User: The target is WcaK, a polysaccharide pyruvyl transferase family protein from Mesorhizobium: MIVHADPSIVSDNTGDVIISHYAKNELRRMFPNDHIVSVPTQTMTISRRLNSLLSNARAIVVGGSNLLSGRYPRIRQWANMSMFAPHREKVHLIGCGWHSYEKRNLPFNGVLLRSALGKNGLHSVRDAYTKSKLAANGIPSWNTGCPTMWGLSGEYPSKSEDSVGRIIFTLTHYRKNAARDKALLSYVRSLGKEMYFWPQSPQDTLYLRELVGNDKVFRVIGETISSVEEIADGSAIYIGTRLHGAIHLLNRSVPVFVAAIDNRAIEIGRDTGLPLIDIRNLPVGFPTGAGTHIRMPQEEIAAWKKAVQERIDG

The starting design is a 67-residue minibinder: LLEEFIQILKDNGLNDEQVRVMALVFKDVGNGDPGDAFGELAEYLEKKDYDSFNKLLDEKRKIYDAR

Co-folded model of the target and the binder:
């Protein structure tokens, strides 16, 4: 039996659900003969039953998401990290990131990190920053990128405007900018296609209505992966601010254009080839491209998978 | 890890009583203490707010000594 410490369990964010969906699918492929038991990372404590499951697990695989911080326990994205300390020698990270760009750790942060991340831990991290922060605390890792993109290396052809009937779009309620976001909505509307708003939380729908009221041209769908899959057909493209929503749709062969609203989206576009739109300088007319070439660190991904499988089965 | 933690405390000039209490606070983090006292104490040390550090640490000492 394998435990997945799953950041989506106590989350109202579809982005976290998408991340954990892909991470769990990778674990099912790596360990097809093990039951995968999901446990929360966002609770302050764990029960005696949950601690017994951790004790019985052959491995505990934690992530993805930006769970790590140099400010723990003041920043508690992995809220119950200390509860994993008795099991630290079988804790392995999958696609974990660092909460924010930090100049200084709190005193004793390295001791706390090493209390949950033992010497035998084999760690997959989302980016070079996280790798460097762990290395500074004596914890080696592979920069594998995000598990949501591990299957995406390759070519994704563009679509002509005439082949597109639908635009799936998103907004990000915790990164509001009314002028910027109204300009994005006006751009998407100007393309003259059916418009489907895919909220990643209830607050995203509330934000859309703050900007444009109940205008029926903006067809609101459900918040789930299943909701978008009903409309993600051969005529769909994606234009939106929600990063992991875009990545999920690219996995469905939907052409994507991420309107980058933060440095993380810009960095992922640079590092992987994920297509970006400059939200401050929106294009005129249909977004054009020669297609999308996605680059993932396949050797690092394979090396981490092999190392974890050999540690558990060897 | 406890020995590394204790050495860091001594390097920061904590006396034997303060080291004892901080070690108990550290163990409570491992037991899932929801109070976040360790985080507050670490932040006070970072900010060099020794008055708040000593006050909170003495509050924890009183709780542990009452057991």

What does the site look like?

Reply: The target offers a hydrophobic patch made of loop residues P73, L106, P107 and F108 and helical residues V111 and L112, bordered by arginines including R71, R74, R76 and R114. Three binder helices cover the patch with nonpolar side chains and meet the arginines with acidic ones. The structures and outcomes here are all computed predictions, not measurements.

User: What does L1F do in the first round?

Reply: The calculation is indifferent to L1F, so the starting design remains the running best. At the binder's N-terminus, L1 rests against the target's V111, R114 and S115. Phenylalanine keeps V111 and S115 but loses R114, with no evident return on its extra size.

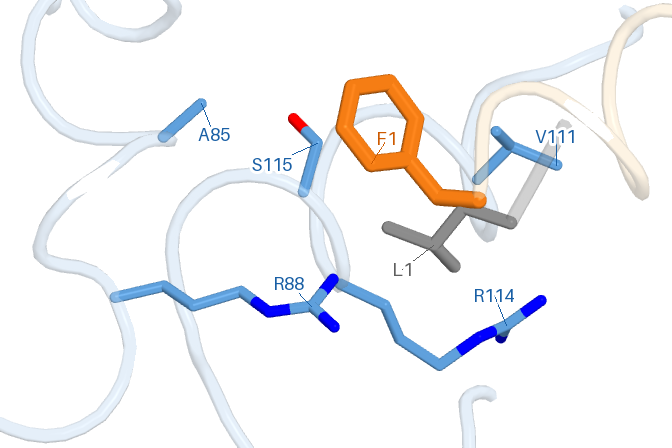
L1F is shown near target V111, R114 and S115, with the old side chain gray, the new one orange and target residues blue. These views use one predicted model apiece and draw its polar contacts as dashes; some don't hold up in repeat predictions, and the text doesn't count them.

User: What about E46D, in helix 3?

Reply: E46D is neither favored nor disfavored, and is not kept. Both acids form a salt bridge with target R71 and lie against L106 and P107. Aspartate also pairs with target R104, so an added salt bridge need not improve a design.

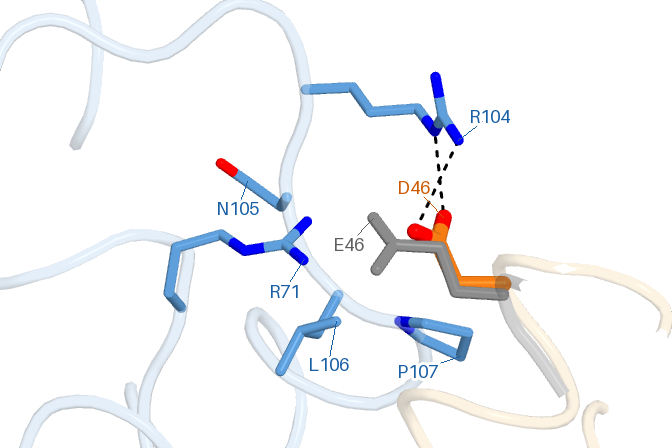
E46D is shown with target R71, R104, L106 and P107.

User: How does E4R fare?

Reply: The calculation disfavors E4R. In helix 1, E4 touches target V111 and pairs with R114, whereas the variant cannot be placed reliably. Repulsion between the two arginines is a plausible cause.

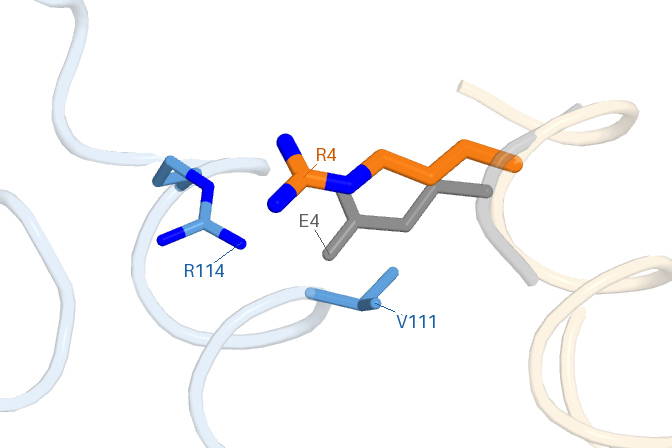
E4R appears beside target V111 and R114.

User: And L45A?

Reply: L45A is disfavored too. L45, in helix 3, leans on target F108, and alanine probably leaves that ring less covered, though the variant's position is too uncertain to tell.

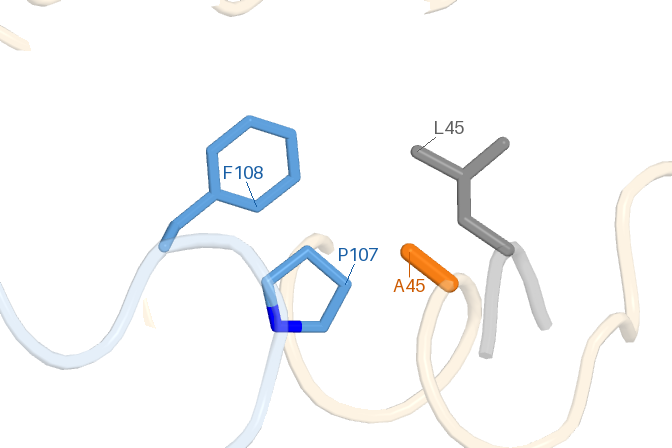
L45A is drawn with target P107 and F108.

User: What happens with F26Y?

Reply: This mutation is disfavored by the calculation. From helix 2, F26 meets target V111 and L112. No dependable pose emerges with tyrosine, whose hydroxyl may be costly to bury against these nonpolar residues.

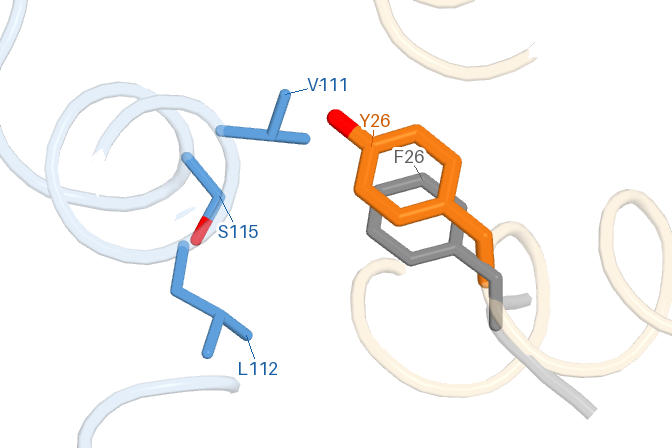
F26Y is shown near target V111, L112 and S115.

User: What about L9S?

Reply: L9S is favored by the calculation and becomes the running best. L9, in helix 1, presses on target F108, while serine only grazes it. Binder M22 now reaches F108, although binder L45 loses that contact and E46 loses target P107. A smaller residue may let the ring settle differently among its neighbors.

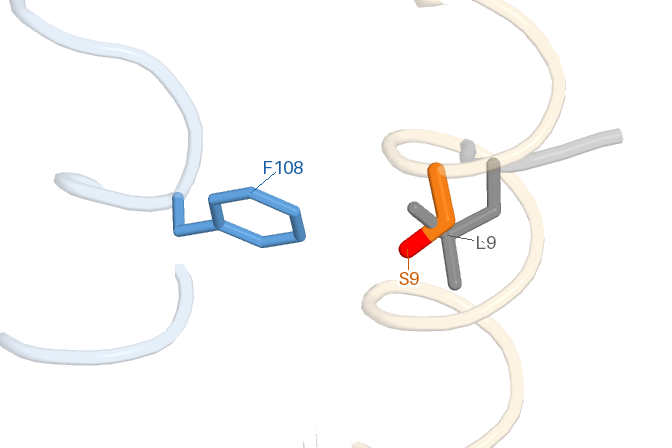
L9S appears beside target F108.

User: With S9 in place, how does E40Y do?

Reply: The calculation strongly disfavors E40Y. E40, in helix 3, makes only glancing contact with target R74, and the variant has no reliable placement. Losing negative charge near the arginines could matter, but the contacts do not explain so large an effect.

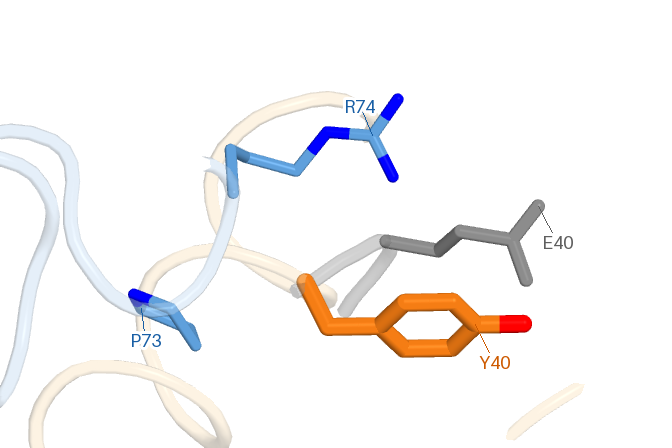
E40Y is laid onto the earlier design's pose, near target P73 and R74.

User: And G32M?

Reply: G32M is disfavored. This loop glycine just brushes target M44, and methionine finds no lasting partner, though binder L45 regains target F108. The loop may need a backbone shape that glycine adopts more easily.

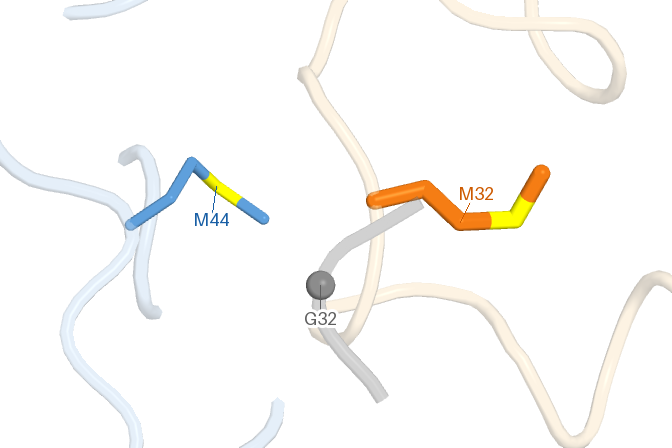
G32M is shown near target M44, with the old binder laid onto the new pose.

User: What does I8E do?

Reply: The calculation favors I8E, making I8E+L9S the running best. In helix 1, I8 simply lies against target F108. Glutamate preserves that contact and adds a hydrogen bond to the F108 backbone, while binder E46 recovers target P107. The gain probably comes from a side chain whose carbon stem can pack while its tip satisfies a backbone amide.

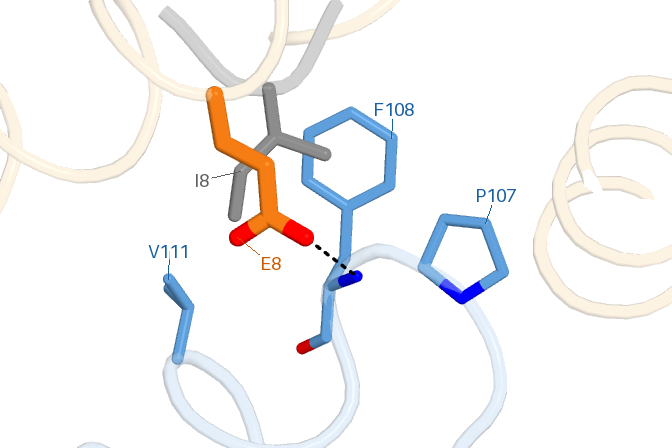
I8E is drawn with target P107, F108 and V111.

User: How about S9I on that background?

Reply: S9I comes out disfavored. Both serine and isoleucine contact target F108 in this comparison, but binder E43 loses target L106. As with leucine, a bulky residue here may crowd the ring.

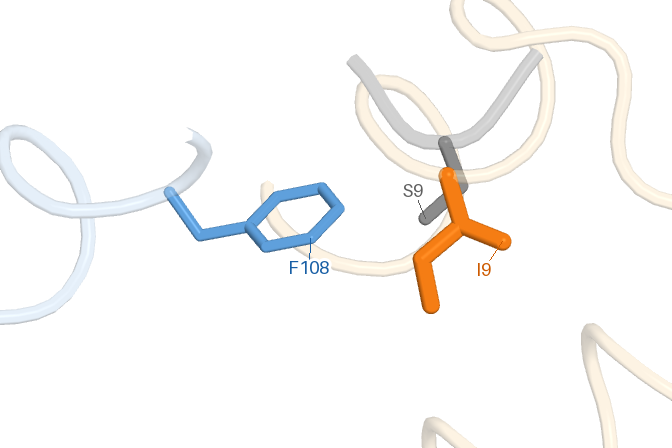
S9I is shown next to target F108.

User: What is the result for E46W?

Reply: It is disfavored by the calculation. Tryptophan retains target L106 and P107 and adds packing and a backbone hydrogen bond with R104, but gives up the R71 salt bridge. Since aspartate keeps that bridge and is tolerated, the charge seems worth more than the added surface.

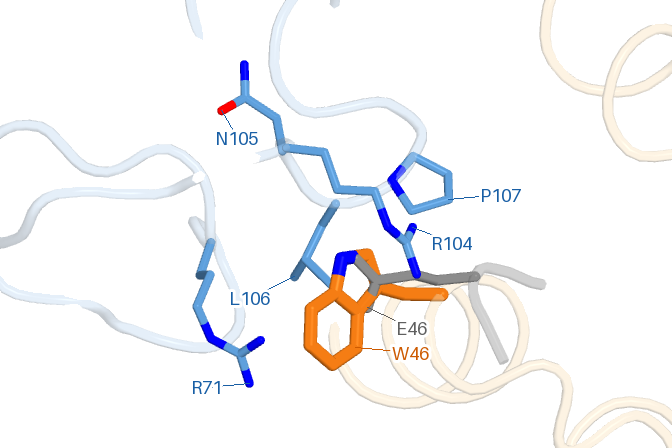
E46W appears among target R71, R104, L106 and P107.

User: And F38M?

Reply: F38M is strongly favored, and the running best is now I8E+L9S+F38M. In helix 3, F38 contacts target P73, F108 and L112, while methionine keeps only P73 and L112. Elsewhere, binder G32 and D33 gain backbone hydrogen bonds to target S82, and binder E4 gains packing against V111. Binder D36 loses a salt bridge to target R74, and E43 loses target L106. The slimmer, flexible side chain may let the binder's loop seat against S82.

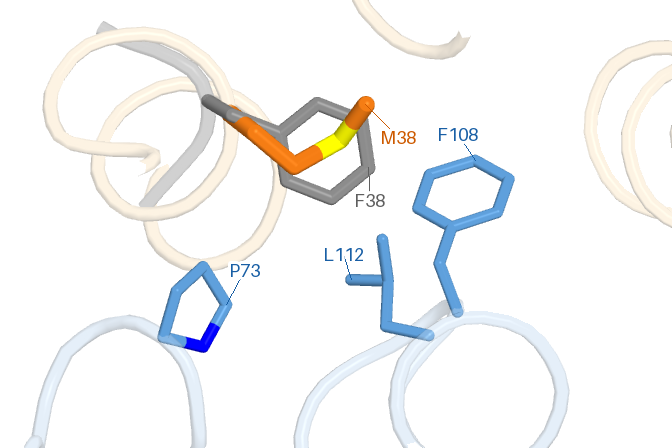
F38M is shown with target P73, F108 and L112.

User: What does E43N do?

Reply: The calculation disfavors E43N. E43, in helix 3, lies along target R74 and forms a salt bridge with it, whereas the shorter, neutral asparagine scarcely reaches R71, R74 or L106. Binder P34 and D36 also lose their bonds to target R76, and M38 loses target P73, suggesting that the bridge steadies this whole edge.

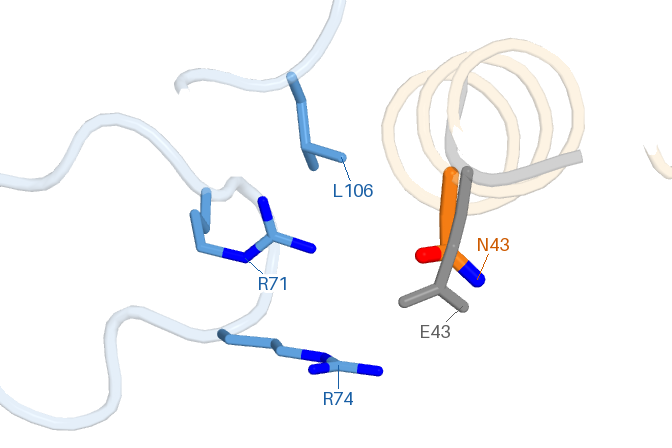
E43N is drawn near target R71, R74 and L106.

User: How does E4L fare?

Reply: E4L is strongly disfavored. Leucine forfeits the salt bridge to target R114 and hardly meets either it or V111, and binder G32 loses its hydrogen bond to target S82. Together with E4R, this points to a need for negative charge here.

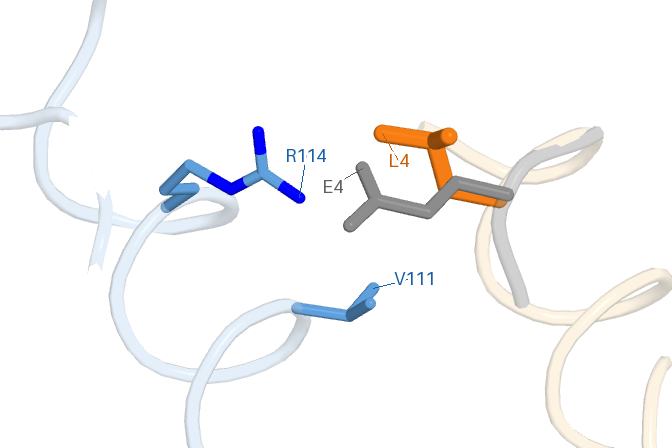
E4L appears with target V111 and R114.

User: What about P34A?

Reply: This round's mutation is disfavored. In the binder's loop, P34 rests on target M44 and makes a backbone hydrogen bond to R76, while alanine holds no consistent contact. The bonds from binder G32 and D33 to target S82 disappear, as does M38's contact with target L112. Proline's rigidity probably helps shape the loop, and a new contact between binder L1 and target R88 does not compensate.

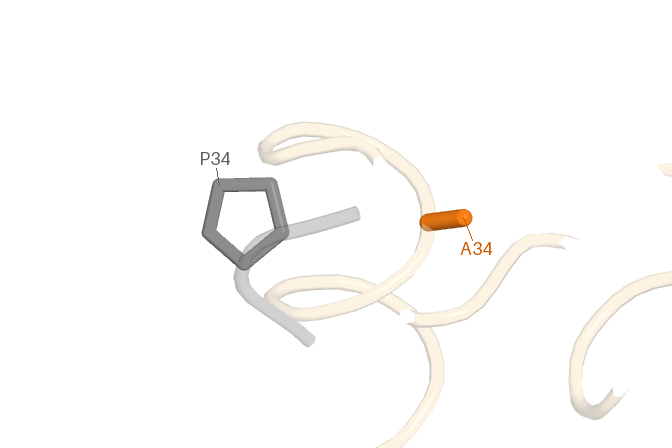
P34A is shown with the old binder laid onto the new pose and no target residue near enough to draw.

User: And L1W?

Reply: The calculation heavily disfavors L1W. Like phenylalanine, tryptophan keeps target V111 and S115 and loses R114. Binder S9 and M38 gain target F108 and D36 pairs with target R74, but E4 slips off target V111 and the loop's bonds to S82 vanish. Phenylalanine is tolerated in the starting design, so the still larger ring may be what shifts the binder.

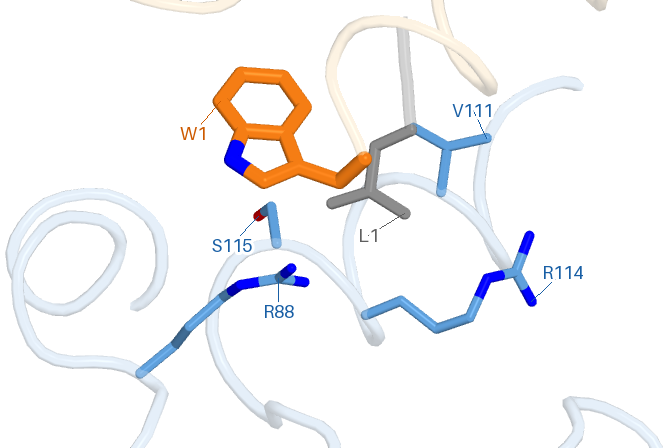
L1W is shown beside target R88, V111, R114 and S115.

User: What happens with S9M?

Reply: S9M is disfavored by a wide margin. Methionine sits against target F108, which serine only skims here. That contact alone does not explain the drop, but leucine, isoleucine and methionine all trail serine, consistent with limited room.

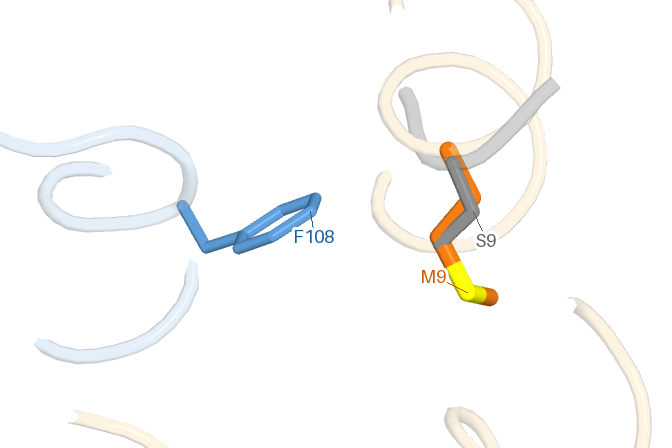
S9M is drawn with target F108.

User: Which design comes out best overall?

Reply: The calculation strongly favors I8E+L9S+F38M over the start, and its interface is predicted with confidence: LLEEFIQESKDNGLNDEQVRVMALVFKDVGNGDPGDAMGELAEYLEKKDYDSFNKLLDEKRKIYDAR

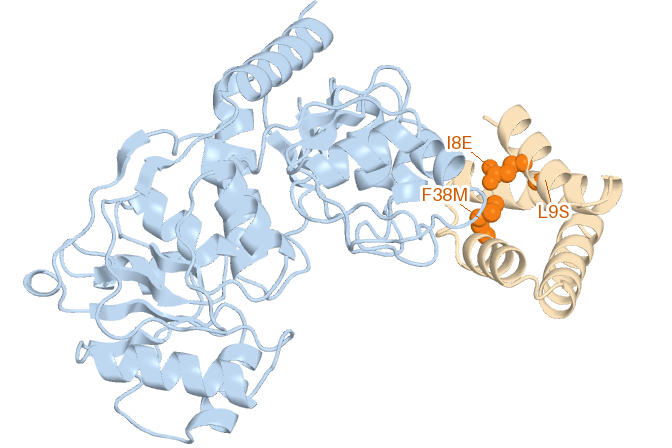
The final complex shows the target in pale blue and the binder in pale orange, with the side chains changed by I8E+L9S+F38M as orange spheres.

User: What does this target want from a binder?

Reply: The predictions favor a nonpolar center without excess bulk. Binder F5, M22 and L45 surround target F108, while L1, F26 and M38 cover the surface around target V111 and L112. Position 9 does best with a small serine, position 38 with methionine over phenylalanine, and position 8 with a glutamate that reaches the target's F108 backbone.

Around that center, they favor acids facing arginines: binder E4 with target R114, E43 with R74, and either glutamate or aspartate at 46 with R71. Binder D36 also pairs with R76, though no mutation tests it. G32 and P34 are preferred in the binder loop that meets target S82, M44 and R76.

The predictions argue against removing those charges or replacing that glycine or proline, and against tryptophan at 1, large hydrophobic residues at 9, tyrosine at 26 or 40, and alanine at 45.